The target is a putative ATPase from the spotted fever group.

Target sequence: MVIFGLYYLRDKQKREVDLVITKDNQPWILVEAKVSDSTVSSSLKYFHELLKPEFSFQVIQNKQAISGSCFDKPGLWIVPAITFLSQLV

Starting binder sequence: QKLSFEEKLKKIFGDDDYESKDYIKKIEKLFKKYGNKEKEALKKPKNASEKEYKEILKYLVYAKLKKKNNQ

The predicted pose of the binder on its target:
């Protein structure tokens, strides 16, 4: 049985990510939400390297859905919010 | 042998050098707001302000995970 958790994370240097999703108490997915396409958040990159989740996504509100899977390859990706939400669990 | 997320945070930051609060109460407030209108809430991220978009995203992720945890 797999148990999922959901957290907010901010350190004392004011670096933060909007969501941490855990899978069986392990960091699984980090999420940073942006309205428009932009460079990768430095905070998202920092926590990705620190926590070593399978995925980190910068999810973009104003980005058109794509037909490919955002979960095919582990890593740090910029993806449309609608694609991420439709493919999550 | 594997450290949990919370154990990792304590090892890296100690007890006081990070904030990782349980989002449950905050998100449950939003869930009550959208509870009977979940399909409508799924349509709202398109034109929301960034603050509203982040709140809706957190709600939708929570709802998906809660459904999976209950199966």
């Amino acid at each position: 049985m797999v148990i999922f958790g959901l957290y907010y994370l901010r350190d004392k240097q004011k670096r933060e990510v909007d969501l941490v999703i855990t899978k069986d108490n392990q960091p699984w997915i980090l999420v940073e939400a942006k309205v428009s396409d932009s460079t990768v958040s430095s905070s998202l990159k920092y926590f990705h390297e620190l926590l070593k989740p399978e995925f980190s996504f910068q999810v973009i509100q104003n980005k058109q859905a794509i037909s490919g899977s955002c979960f095919d390859k582990p890593g740090l990706w910029i993806v449309p919010a609608i694609t991420f939400l439709s493919q999550l669990v | 042998q594997k450290l949990s997320f919370e154990e990792k945070l304590k090892k890296i930051f100690g007890d006081d050098d990070y904030e990782s609060k349980d989002y449950i109460k905050k998100i449950e407030k939003l869930f009550k707001k959208y509870g009977n209108k979940e399909k409508e809430a799924l349509k709202k991220p398109k034109n929301a302000s960034e603050k509203e978009y982040k709140e809706i995203l957190k709600y939708l992720v929570y709802a998906k995970l809660k459904k999976k945890n209950n199966q």

All structures and binding effects here are computed estimates that only experiments could confirm.

In the L65->I variant, the predicted bond with the target was about as strong as in the running best, the starting design, which stayed in place. Binder L65, on helix 4, had rested against target F4, L6 and I21. Isoleucine kept only F4, so the other contacts appeared dispensable here.

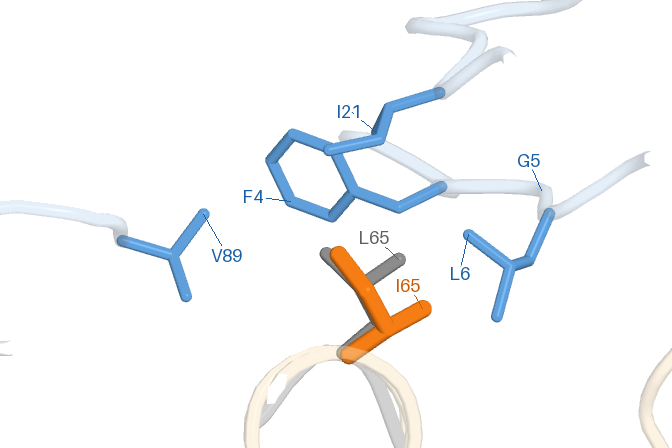
L65->I near target F4, L6 and I21, with the old side chain gray, the new one orange and target residues blue. Each close-up shows one of several predicted models, with close polar atoms joined by dashes; some don't hold up in repeat predictions, and the text doesn't count them.

With F5->S + F13->N, the binder's predicted hold on the target was essentially unchanged, and neither replacement was kept. Both helix 1 rings had covered largely nonpolar patches: F5 around target Y7, V20 and L51, and F13 at target D11 and L50. Serine hydrogen-bonded to the backbone of target N25 and Q26, and asparagine to that of target R10, perhaps offsetting the lost packing.

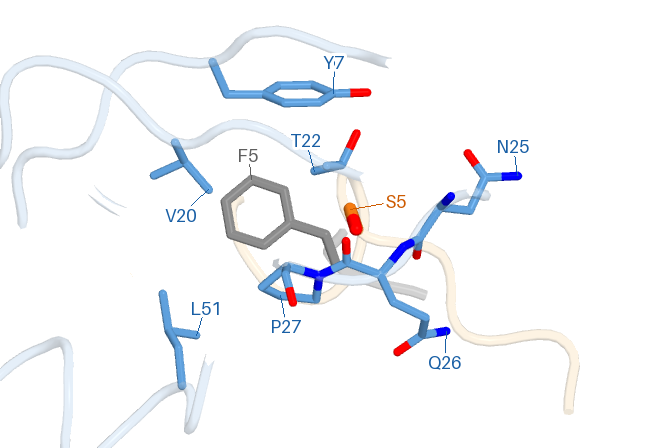
F5->S among target Y7, T22, N25, Q26 and P27.

All told, the L3->F + K64->F + N69->S variant was predicted to bind far more weakly and was dropped. Binder L3 had hydrogen-bonded to target Q26 through its backbone, while K64 and N69 had bonded to the backbone of target L85 and F4, respectively. Phenylalanine cannot supply lysine's side-chain bond, but the variant could not be placed reliably, leaving the cause open.

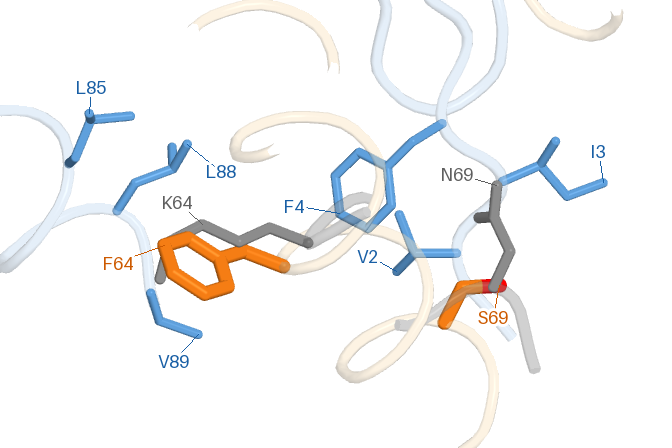
K64->F and N69->S near target F4, L85 and L88.

The predicted interaction between the target and the E6->L + Y62->E variant suffered, so it was set aside. Binder E6 had only grazed target Y7, whereas Y62 had leaned on target L6. A charge is a poor partner for leucine, though no dependable model of the complex emerged to support that explanation.

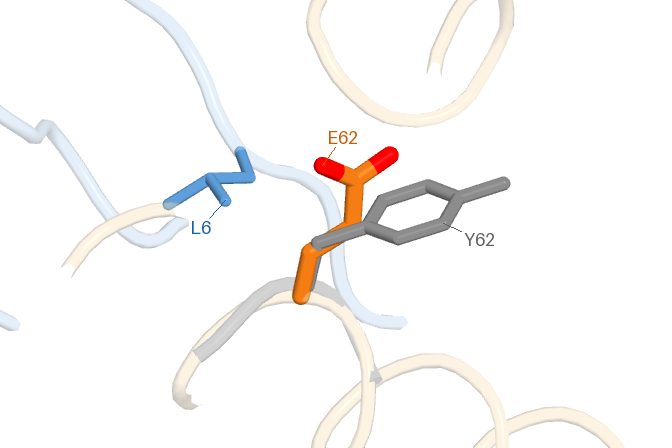
Y62->E beside target L6.

In the F5->Q + K21->D + Y53->L variant, the computed bond was much weaker than in the running best, and the candidate was discarded. Its binding position was uncertain. Binder K21 had hardly reached target Y8, but Y53 had lain against target A33, K34, Q61 and A81 and hydrogen-bonded to the target's V59 backbone. Since position 5 had already tolerated a polar residue, losing the tyrosine was a plausible but unproven cause.

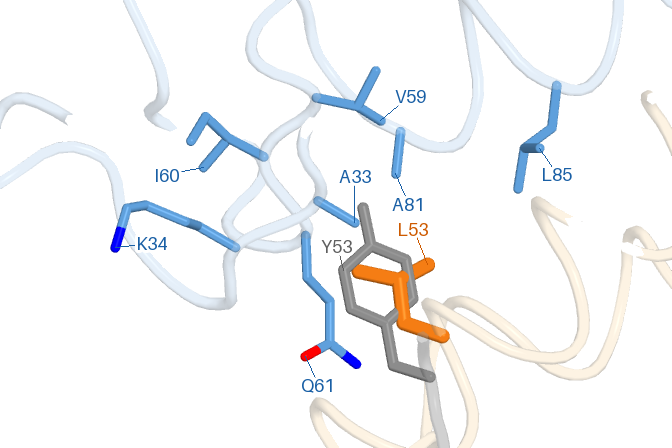
Y53->L among target A33, K34, V59, Q61 and A81.

With P45->I + N69->Q, the predicted hold tightened, making this the running best. Binder position 45 kept its backbone bond to target Q61. At the end of helix 4, the longer glutamine preserved the bond to the target's F4 backbone and also reached target I3. Binder Y53 gained bonds to the backbone of target K34 and Q61, while binder K54 lost its salt bridge to target E32. Neither replacement could be credited alone.

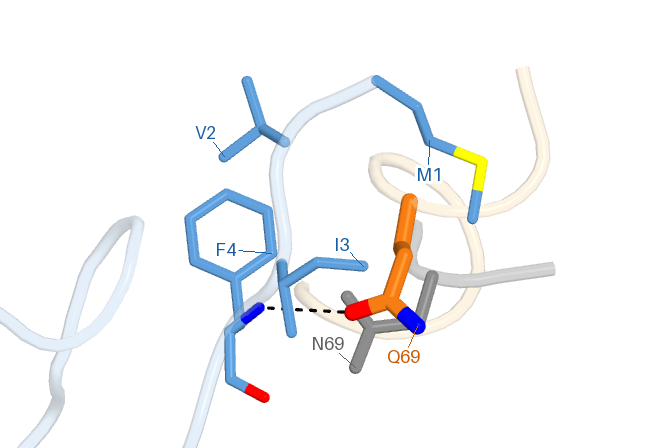
N69->Q beside target I3 and F4.

All told, the K8->Q variant was predicted to bind more strongly and was carried forward. On helix 1, lysine had simply rested against target P27. Glutamine, whose neutral amide can both donate and accept hydrogen bonds, bonded to target Q26, and binder S4 gained contact with target N25. The new hydrogen bond was the likeliest source of the gain.

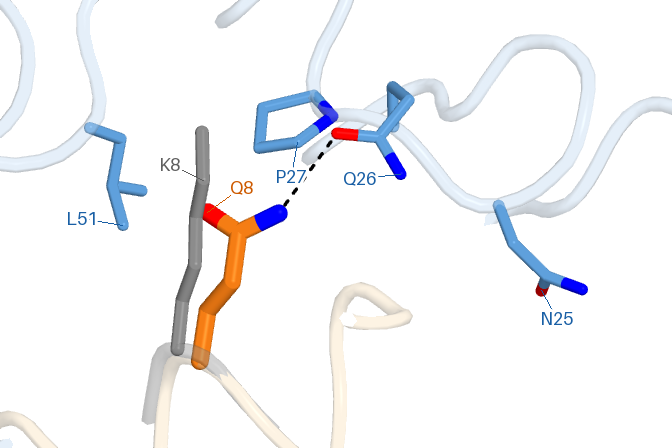
K8->Q near target N25, Q26 and P27.

The modelled interaction between the target and the Q8->N + K64->Y + K68->R variant suffered, and the running best stood. Asparagine, one carbon shorter, lost the bond to target Q26. Tyrosine touched target L85, L88 and V89 but gave up lysine's bond to the L85 backbone. Arginine traded contact with target V89 for a bond to the target's L88 backbone, apparently too little compensation.

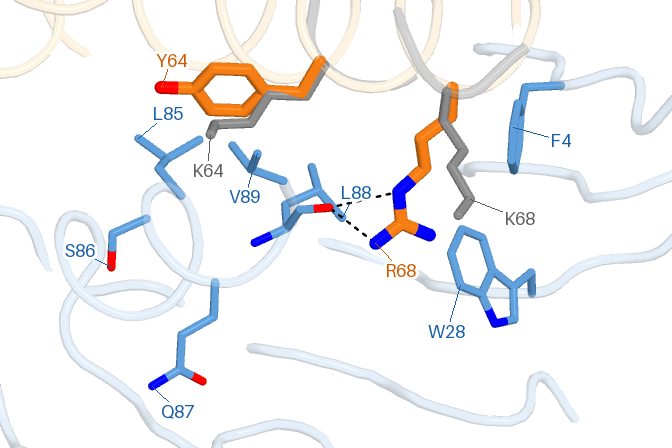
K64->Y and K68->R near target F4, L85, L88 and V89.

In the L57->K + L60->K variant, the predicted bond was far weaker than in the running best, and the pair was rejected. Binder L57 had nestled among target L19, V59, F84 and L85, with L60 also against target L85. No trustworthy arrangement was found, but burying charges in such an oily patch would probably be costly.

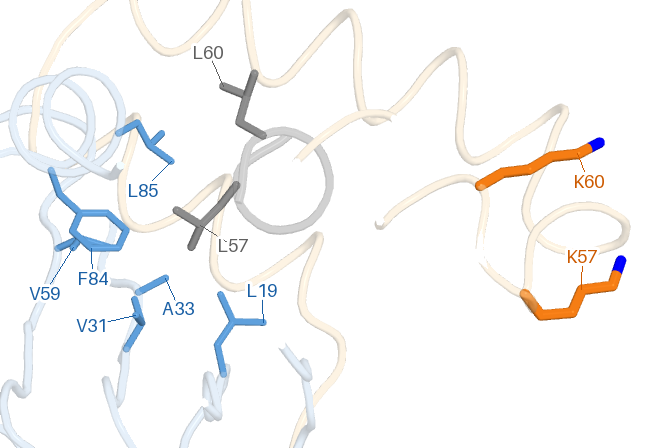
L57->K and L60->K, laid onto the earlier design's pose, near target L19, V59, F84 and L85.

With Y23->T + I24->S + F31->I, the computed hold tightened, and all three helix 2 replacements joined the running best. Threonine gave up tyrosine's contacts with target D18 and L19 but stayed against target Y7 and Y8. It also kept the backbone pairing with target L6 and added a side-chain bond to that backbone. Binder S24 just brushed target L6, and position 31 made no lasting contact. The threonine bond may have helped, though it was never isolated.

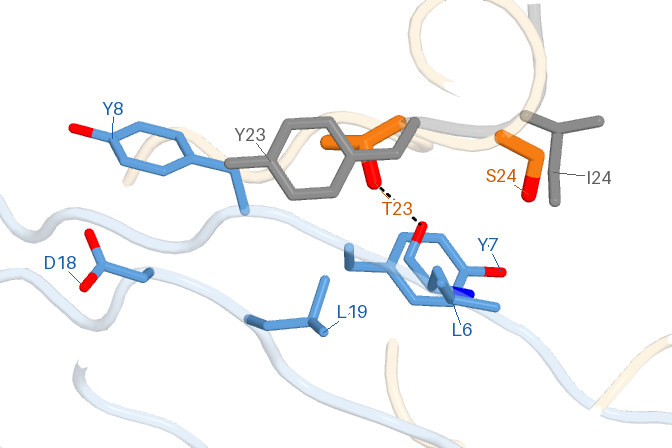
Y23->T and I24->S near target L6, Y7 and Y8.

All told, the I12->L + L60->Y variant was predicted to bind more weakly and was not retained. Binder positions 12 and 60 still met target L50 and L85, respectively. However, binder L57 lost target F84 and L85, and binder K64 shifted its hydrogen bond from target L85 to L88. The bulkier tyrosine may have unsettled its helix 4 neighbors.

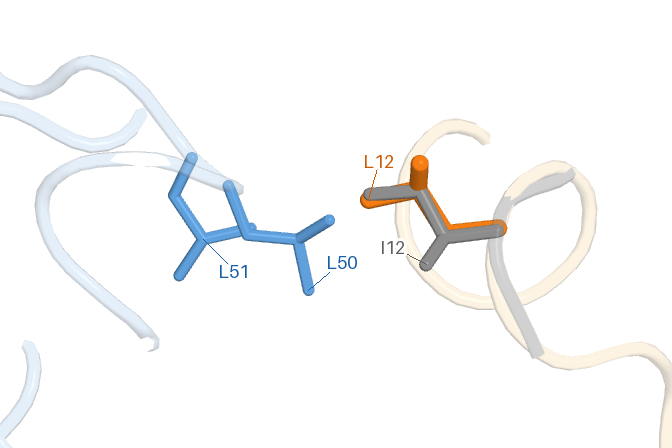
I12->L beside target L50 and L51.

The predicted interaction between the target and the S20->P + K26->E + I31->F variant suffered badly, so it was abandoned. Binder S20, in the strand, had hydrogen-bonded to the target's Y8 backbone. Proline merely touched target Y7, and binder D17 lost its backbone pairing with target K12. Proline cannot donate a hydrogen bond and may have distorted the strand, although binder positions 26 and 31, with no persistent target contacts, could have acted through the fold.

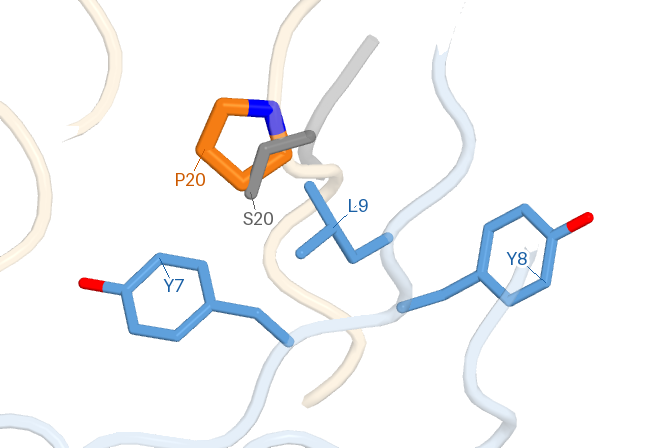
S20->P alongside target Y7, Y8 and L9.

In the K58->G variant, the modelled bond was weaker than in the running best, so lysine stayed. It had only skimmed target D18, and glycine was similarly marginal near target L6 and L19. Direct contacts explained little, but glycine's flexibility may have destabilized helix 4.

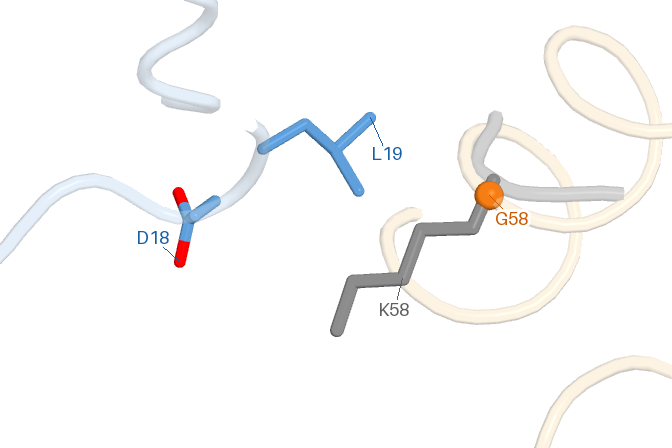
K58->G near target D18 and L19.

With K2->R + S20->D, the predicted hold loosened, and the candidate was passed over. Arginine met target Q26 as lysine had. Aspartate lost serine's bond to the target's Y8 backbone and made only glancing contacts. Like proline, charged aspartate lacks a side-chain donor, suggesting that the serine hydroxyl mattered.

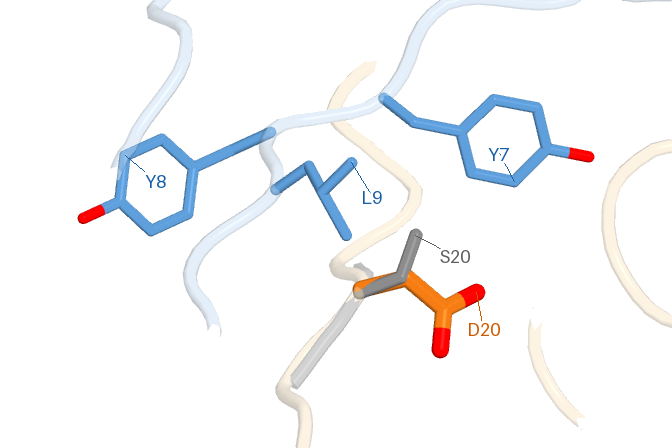
S20->D alongside target Y7, Y8 and L9.

All told, the S24->L variant was expected to bind more weakly, and serine remained. Leucine lost even serine's faint contact with target L6. Binder S20 also lost its bond to the target's Y8 backbone, and binder V61 replaced L65 against target L6. The extra bulk may have nudged nearby residues out of position.

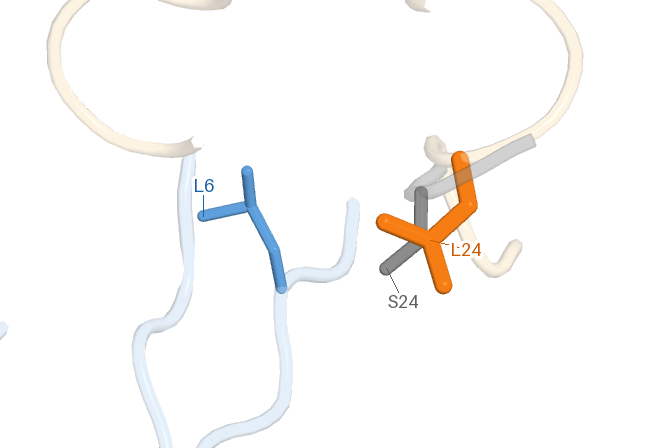
S24->L near target L6.

The computed interaction between the target and the F5->M + L60->P variant suffered severely, and it was turned down. Methionine kept most of phenylalanine's contacts, missing only target L51. Proline lost target L85, while binder L42 and Y53 came away from target I82 and A81, respectively. A proline-induced kink in helix 4 seemed the likelier cause, since position 5 had tolerated a more drastic change.

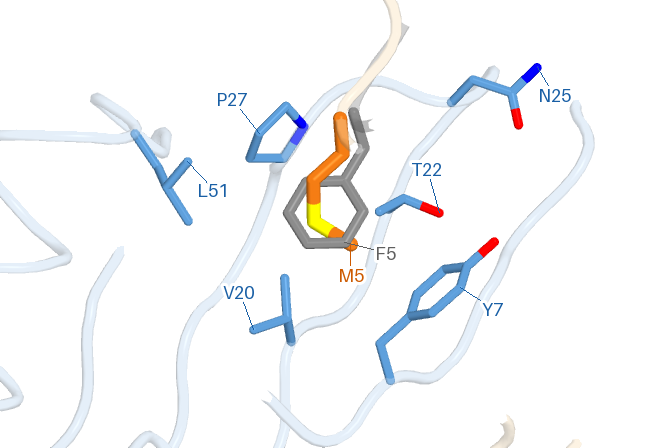
F5->M among target Y7, V20, T22, P27 and L51.

The overall best design carried K8->Q + Y23->T + I24->S + F31->I + P45->I + N69->Q. It was predicted to bind far better than the starting design, with a confidently modelled interface.

Final binder sequence: QKLSFEEQLKKIFGDDDYESKDTSKKIEKLIKKYGNKEKEALKKIKNASEKEYKEILKYLVYAKLKKKQNQ

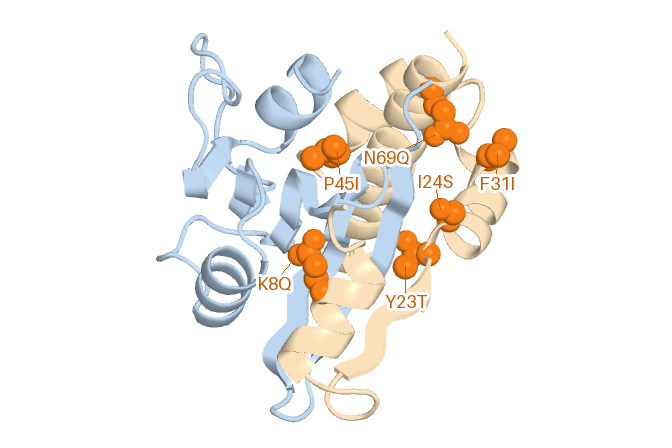
The whole final complex, with the target pale blue, the binder pale orange and side chains that differ from the start as orange spheres.

For this target, the predictions favored a nonpolar face on binder helix 4, with L57, L60 and V61 covering target L19, V59, F84, L85 and L88. Polar groups flanked it: binder Y53 bonded to the target backbone around K34 and Q61, K64 at L85, and Q69 at F4. Along the target's L6 to K12 stretch, they favored backbone pairing supported by small hydroxyl side chains at binder positions 20 and 23, with a small residue at 24. On helix 1, glutamine at 8 suited target Q26, whereas the rings at 5 and 13 could be exchanged together for small polar residues.

The predictions disfavored glycine at binder position 58 and leucine at 24. On the less certain evidence of combined replacements, they also argued against charges at 57, 60 or 62, aromatics at 60 or 64, proline at 20 or 60, and losing Y53 or the S20 hydroxyl.